# Stepwise substitutions in a minibinder against an HNH motif protein

The target was an HNH endonuclease signature motif containing protein from Streptomyces.

Target sequence: MADPALRYAELNARAERAVRDGKSHRPRSQGGQRLSRIAASRHAVLERSQGACENPRCPDPRYTSALGRNGSYLLEVDHIDDHAKGGADLPRAMIALCPNCHALKTRGTVSDSFRDLLRATALVRHQELLTKAR

Starting binder: MEERAKELLELAEETYGNKDRNIVIVMLKNGELFPIVYKADSGKTIDEPVKIFAKFMGVKREDVKILYVVER

The two are predicted to dock like this:
Amino acid sequence: MADPALRYAELNARAERAVRDGKSHRPRSQGGQRLSRIAASRHAVLERSQGACENPRCPDPRYTSALGRNGSYLLEVDHIDDHAKGGADLPRAMIALCPNCHALKTRGTVSDSFRDLLRATALVRHQELLTKAR
Amino acid sequence: MEERAKELLELAEETYGNKDRNIVIVMLKNGELFPIVYKADSGKTIDEPVKIFAKFMGVKREDVKILYVVER
């Protein structure tokens, strides 16, 4: 019994605290502090996804959830914009994609409008869930 | 509705406003709100990303109302 909106709000709050607390830290070898921050955001984004690829143009967004029924979705969580450009480690700047859509995003074969669409999707879903959680 | 649109604008600004991005908040005929966040150096008017968004959503451009614009 988990209300997805409440779970997302809790996980998002954890991610926000981790980013706030980590502003004065440098990444360590192997990125242990970075992995902790990303883990909270990854969990939030996976909860937001409910097992469906968040690419609005995905032809079969739930295909991978059937393959991942043993406790985790087969989705990749990634920053919508390249992390090297200072992308936030927060769920609203991240997206959950099936392996095919993730490969399309990372190989650079998609137009700028695809990233625009992913940004819109993540922001809208984030706001909807936080509104429901209130 | 105006309050939700302003909240969405603030959220988009918090997320992308320190980058080379323009932000447009639009409303569809059914009242749904969407933030369009696109590159400021595109050389295009705001109308172009809104047209592309409308095409993706399967709606007419004329049915997409622009509520707020933040240009870099």
């Amino acid at each position: 019994m988990a209300d997805p909106a409440l779970r997302y709000a809790e996980l998002n709050a954890r991610a926000e605290r981790a980013v706030r607390d980590g502003k004065s830290h440098r990444p360590r070898s192997q990125g242990g502090q970075r992995l902790s921050r990303i883990a909270a955001s990854r969990h939030a984004v996976l909860e937001r996804s409910q097992g469906a690829c968040e690419n609005p143009r995905c032809p079969d967004p739930r295909y991978t959830s059937a393959l991942g029924r043993n406790g985790s979705y087969l989705l990749e969580v990634d920053h919508i914009d390249d992390h090297a450009k200072g992308g936030a480690d927060l769920p609203r700047a991240m997206i959950a994609l099936c392996p095919n859509c993730h490969a399309l995003k990372t190989r650079g074969t998609v137009s700028d409008s695809f990233r625009d669409l992913l940004r819109a999707t993540a922001l809208v879903r984030h706001q909807e869930l936080l509104t429901k959680a209130r | 509705m105006e309050e939700r649109a302003k909240e969405l604008l603030e959220l988009a600004e918090e997320t992308y406003g320190n980058k080379d991005r323009n932000i447009v908040i639009v409303m569809l005929k059914n009242g749904e709100l969407f933030p369009i966040v696109y590159k400021a150096d595109s050389g295009k008017t705001i109308d172009e990303p809104v047209k592309i968004f409308a095409k993706f959503m399967g709606v007419k451009r004329e049915d997409v109302k622009i509520l707020y614009v933040v240009e870099r």

Everything said here about binding was inferred from predicted structures, and nothing was measured.

## L8M, L11I, Y38M and I52P

In the binder's first helix, L8 packed against target L123 and Q127, and L11 against target R92, L123 and H126. Binder Y38 and I52 only grazed the target.

The predicted effect was negative, so the starting design was kept. M8 added target V124, but I11 traded R92 and L123 for Q127. Isoleucine branches near the backbone and may have fitted less well, while proline may have strained the second helix.

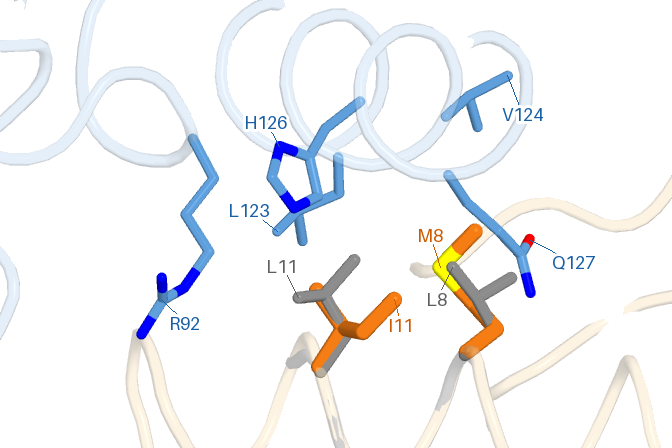
L11I and L8M near target R92, L123, V124, H126 and Q127, with old side chains gray, new ones orange and target residues blue. These views use one predicted model apiece and draw its polar contacts as dashes; only those that persist from model to model count as bonds in the text.

## E7L, A12F, Y16F and F34Y

Binder E7 formed a salt bridge with target R134, and A12 brushed target L123. Y16 lay against target R119 and L123, and F34 against target V124.

This mutant was predicted to be very harmful. The binder docked differently, with L7 on target S113, F12 on A120 and V124, F16 on T121, and Y34 on R119 and L123. A ring replacing the small A12 may have crowded the original fit.

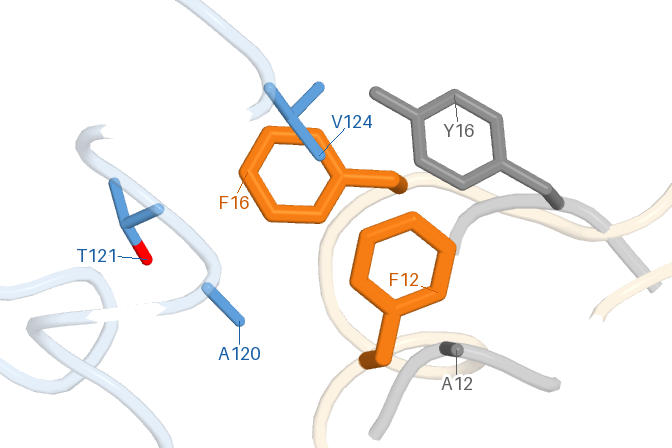
Overlay of Y16F and A12F near target A120, T121 and V124.

## L8S, E14R, R21S and F56G

Binder L8 rested on target L123 and Q127, E14 grazed target R92, and R21 paired with target D81. In the second helix, F56 covered target P56, R57 and L117.

The predicted effect was strongly negative, and no reliable binding mode emerged. Serine and glycine probably removed too much packing surface, and R14 may have repelled target R92.

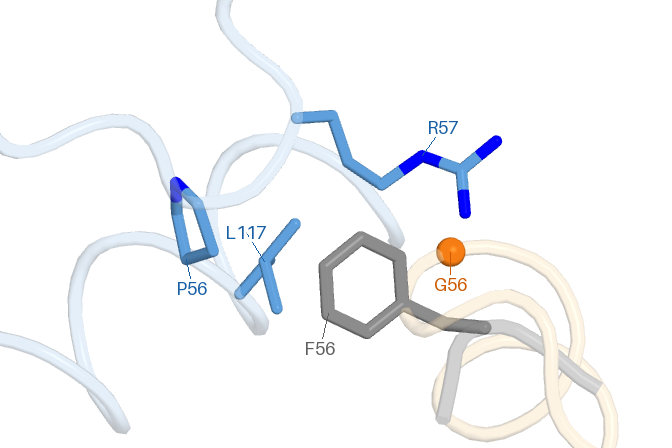
F56G beside target P56, R57 and L117.

## E32K and I36V

Neither E32 nor I36, both in the binder's second strand, had a lasting contact with the target.

The pair was predicted to be harmless but no real help, and was not kept. Reversing the charge let K32 form a salt bridge with target E128, while V36 still made no steady contact. Exposed salt bridges often add little because water competes for both charges.

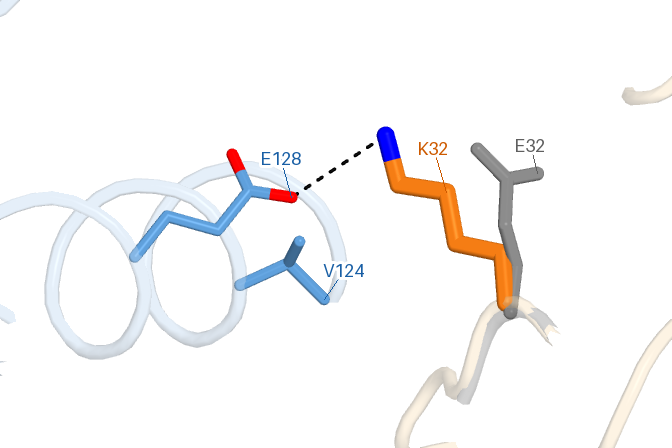
E32K near target V124 and E128.

## R21I and P35D

Binder R21, in the first strand, bridged to target D81 while lying near the like-charged target R119. P35, in the second strand, nestled against target A120, L123 and V124.

These substitutions were predicted to be very harmful, leaving the binder's placement uncertain. Isoleucine could not keep the salt bridge, and aspartate would have put a charge against a nonpolar patch, a likely cost.

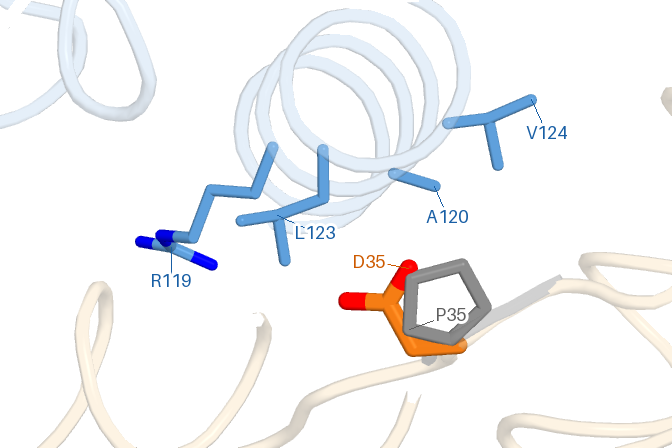
Overlay of P35D near target R119, A120, L123 and V124.

## R21K and F56M

Here binder R21, the partner of target D81, changed together with F56, which lay on target P56, R57 and L117.

The predicted effect was strongly positive, and this mutant became the best design so far. K21 lost the salt bridge in this model but packed against target R119 despite their shared charge. M56 packed on target R57, S113 and L117 and gained a backbone hydrogen bond to R57. Flexible methionine may have let the helix settle better, though neither substitution was tested alone.

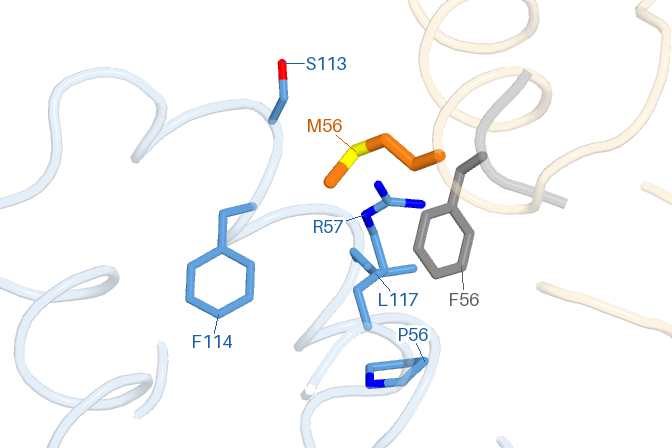
F56M among target P56, R57, S113, F114 and L117.

## K21Y, P35M, Y38H and M56D

In the best design so far, K21 leaned on target R119, P35 on target A120, L123 and V124, and M56 on target R57, S113 and L117. Y38 skimmed target D116 and R119.

The combination was predicted to be very harmful. In a different binding mode, Y21 reached target V124 and E128, M35 moved to D116, L117 and A120, and D56 paired with R92. These new contacts apparently could not replace the original packing.

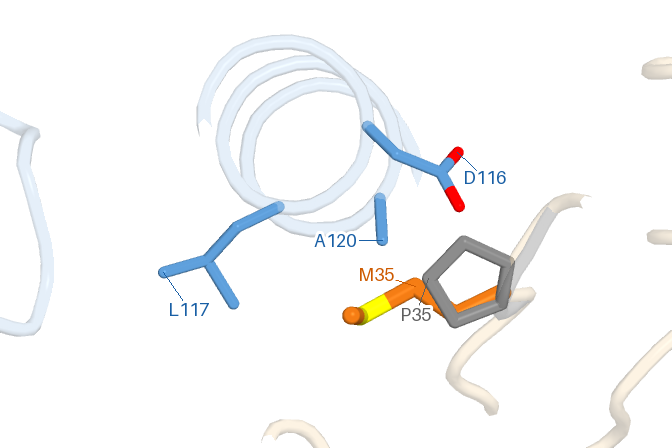
Overlay of P35M near target D116, L117 and A120.

## E7L, E14Q, F34I and Y38L

Binder E7 paired with target R134, and E14 now made both packing and a salt bridge with target R92. F34 covered target V124, while Y38 was peripheral.

Together they had a strongly negative predicted effect. All four new side chains made only glancing contact, and binder K21 stopped packing on target R119. Binder F53 and M57 picked up target D116 and L117, respectively, but probably too little to offset the lost salt bridges and aromatic surface.

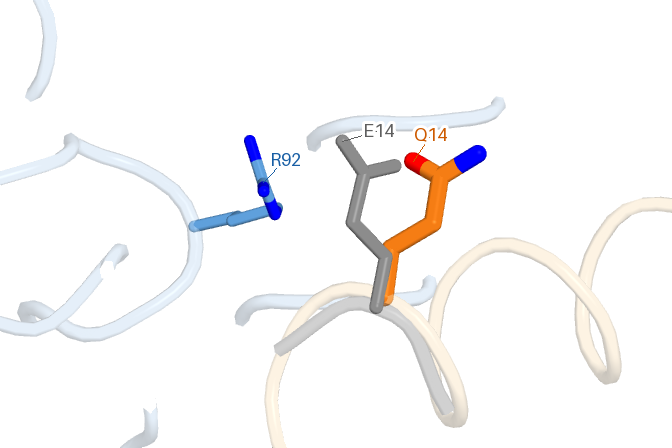
E14Q beside target R92.

## T15Y and K21A

Binder T15 hydrogen-bonded to target R92 and fitted against R92, A93 and L123. K21 lay along target R119.

This mutant was predicted to be very harmful, and no dependable complex was obtained. Tyrosine was probably too large for the threonine's niche, and alanine lacked lysine's reach.

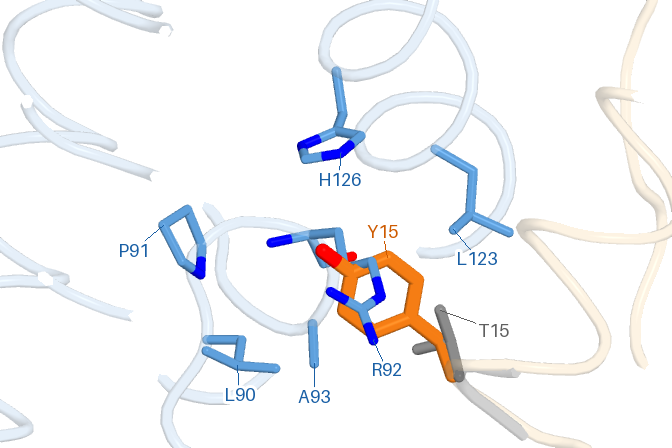
Overlay of T15Y near target L90, P91, R92, A93, L123 and H126.

## A12V, E14Q, Y16Q and P35M

Binder A12, Y16 and P35 all bordered target L123, with Y16 also on R119 and P35 on A120 and V124. E14 paired with target R92.

The predicted effect was strongly negative, with no convincing placement of the binder. Losing the ring at 16 while enlarging positions 12 and 35 may have spoiled the fit around target L123.

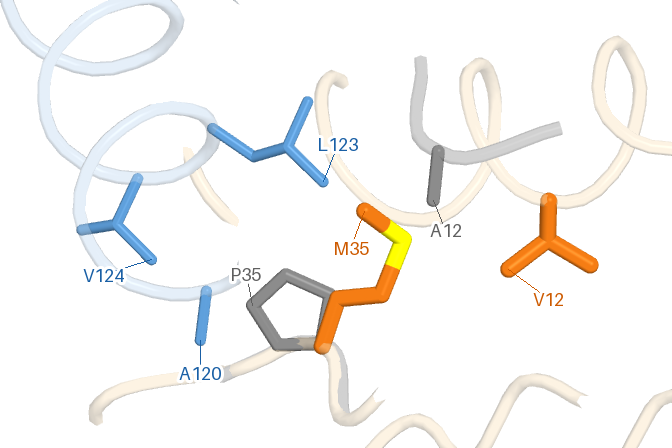
Overlay of P35M and A12V near target A120, L123 and V124.

## A12L, Y16D, P35W and M56E

Binder A12, Y16 and P35 clustered around target L123, while M56 held target R57, S113 and L117.

These four were predicted to be very harmful, and the docking became unreliable. Leucine and tryptophan probably needed more room than was available, while the two acids put charges where larger nonpolar surfaces had packed.

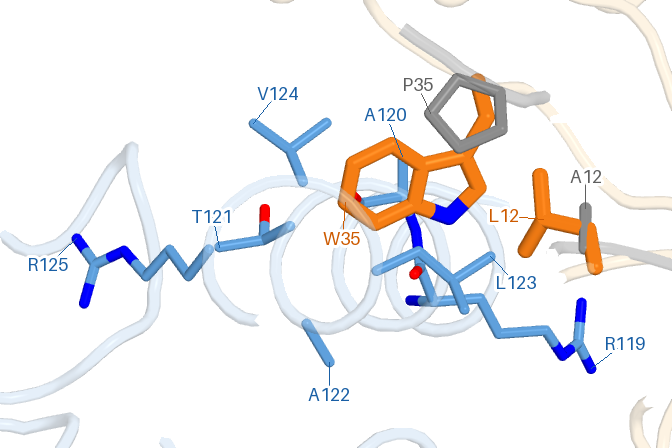
Overlay of P35W and A12L along target R119 to R125.

## K21E, L33I, P35A and R72N

Binder K21 sat against target R119, and P35 against target A120, L123 and V124. L33 brushed target V124, and the terminal R72 had no steady partner.

The predicted effect was negative. E21 formed a salt bridge with target R119, and binder T15, Y16 and N18 gained contacts with the target loop from H83 to K85. However, A35 made only slight contact, and binder V37 lost its backbone hydrogen bond to target R119. Loosening the strand may have outweighed the better charge match.

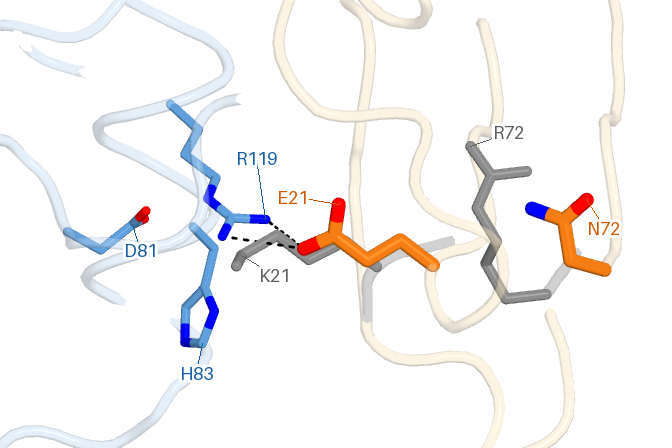
K21E and R72N, drawn with target D81, H83 and R119.

## R4K, E14I, K21P and L33F

Binder R4 had a backbone hydrogen bond to target Q127, E14 paired with target R92, K21 packed on target R119, and L33 grazed target V124.

The set was predicted to be very harmful, and the binder found no well-defined position. Proline lacks a backbone NH and may have disturbed the first strand, while isoleucine could not keep the pairing with target R92.

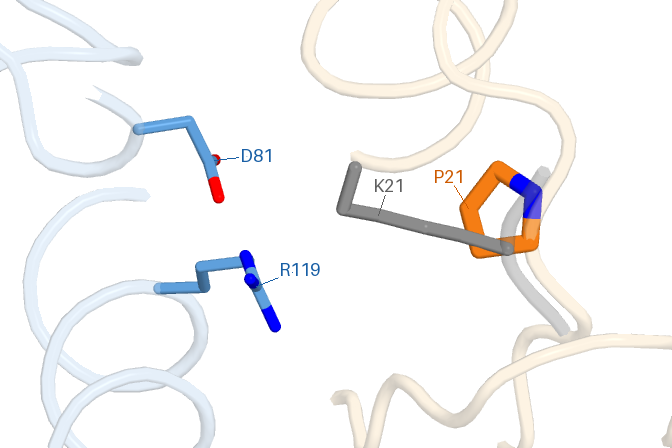
Overlay of K21P near target D81 and R119.

## E14D and V37Q

Binder E14 bridged to target R92. V37, in the second strand, packed on target R119 and made a backbone hydrogen bond to it.

The pair had a strongly negative predicted effect. The binder was repositioned, with D14 pairing with target R57 and Q37 making no lasting contact. Glutamine favors strands less than valine does and may have loosened this anchor, though the shorter acid could also have contributed.

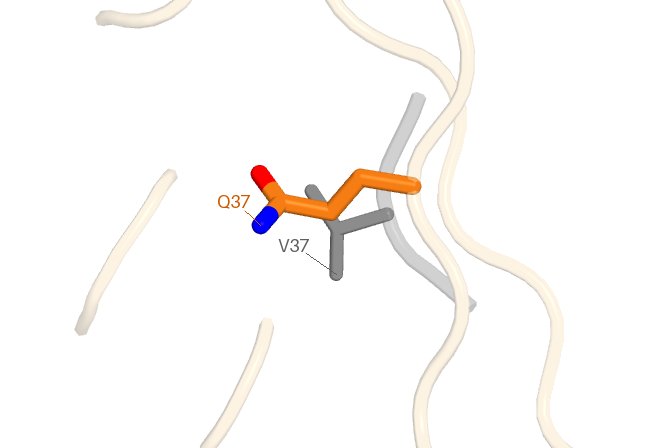
Overlay of V37Q, with no target residue close enough to draw.

## E7D, K19D, E32K and F34Y

Binder E7 paired with target R134, and F34 lay on target V124. Neither K19, in a loop, nor E32 had a steady partner.

This mutant was predicted to be helpful and became the best design so far. K32 formed a salt bridge with target E128, and Y34 kept the packing on V124. Yet D7 only brushed target Q127, D19 sat near the like-charged target D81, and binder E14 lost its bridge to target R92. The contacts did not clearly explain the gain, especially as E32K had changed little alongside I36V.

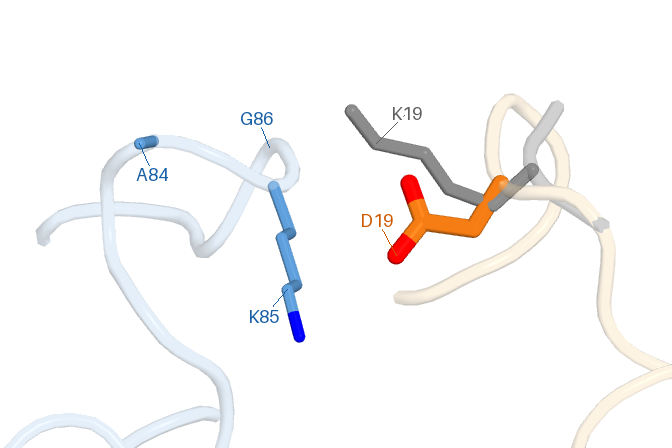
K19D near target A84, K85 and G86.

## K21R, V37L, Y38W and K39Y

Binder K21 now bridged to target D81 as well as packing on R119. V37 gripped target R119, Y38 skimmed D116 and R119, and K39 paired with target D112.

These substitutions were predicted to be very harmful. R21 kept its salt bridge but not its packing, L37 lost the backbone hydrogen bond, W38 had no steady contact, and Y39 only grazed target D81. Small gains at binder R4 and L8 apparently could not compensate for the loosened strand.

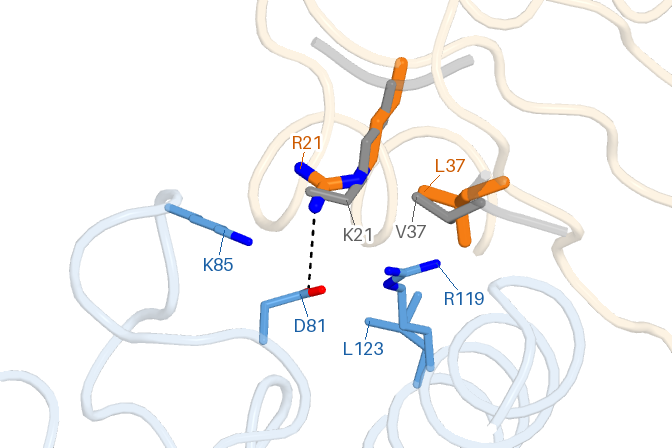
K21R and V37L near target D81, K85, R119 and L123.

## L11W, E14W, T15Y and I52L

Binder L11 and T15 shared target R92 and L123, with T15 hydrogen-bonded to R92. E14 and I52 made only glancing contacts.

The predicted effect was strongly negative. The binder docked in another way, with W11 on target L117, A120 and T121, Y15 on V124 and E128, and no steady contact from W14 or L52. Three large rings probably could not fit on the helix face that met target R92.

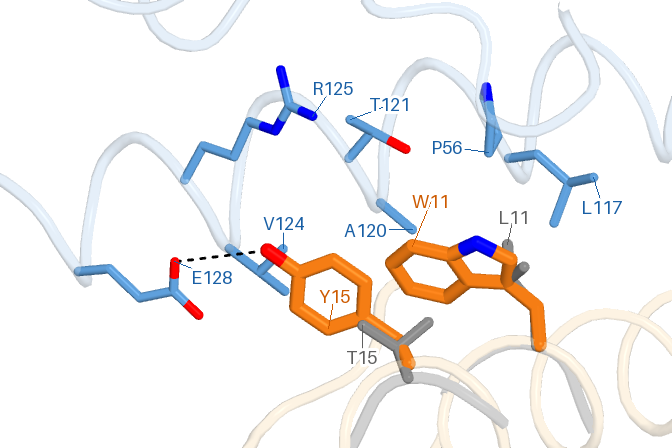
Overlay of L11W and T15Y, with target residues including L117, A120, T121, V124 and E128.

## What the predictions favored

The best design overall carried R21K and F56M, followed by E7D, K19D, E32K and F34Y. Its predicted binding was far better than that of the starting design, and its interface was modelled with confidence.

Final binder: MEERAKDLLELAEETYGNDDKNIVIVMLKNGKLYPIVYKADSGKTIDEPVKIFAKMMGVKREDVKILYVVER

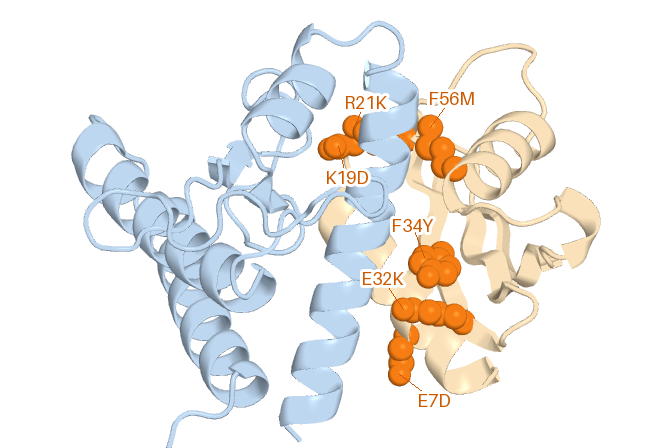
The whole final complex, with the target pale blue, the binder pale orange and the changed side chains as orange spheres.

The predictions favored close packing along the target helix from L117 to Q127. On the binder's first helix, that meant leucines at 8 and 11, a small residue at 12, a compact hydrogen-bonding threonine at 15 for target R92, and tyrosine at 16. On the second strand, they favored an aromatic ring at 34 over target V124, proline at 35 against A120, L123 and V124, and valine at 37 with its backbone bonded to R119.

On the binder's second helix, F53 and a flexible, nonpolar M56 covered target L117. Lysines at binder positions 21, 32 and 39 met target D81, E128 and D112, respectively, although an extra salt bridge did not guarantee a predicted gain.

The predictions disfavored bulky residues at binder positions 11, 12 and 15, acids at 16, 35 and 56, and replacement of P35 or V37. Because substitutions always came in groups, these preferences remain inferences about individual positions.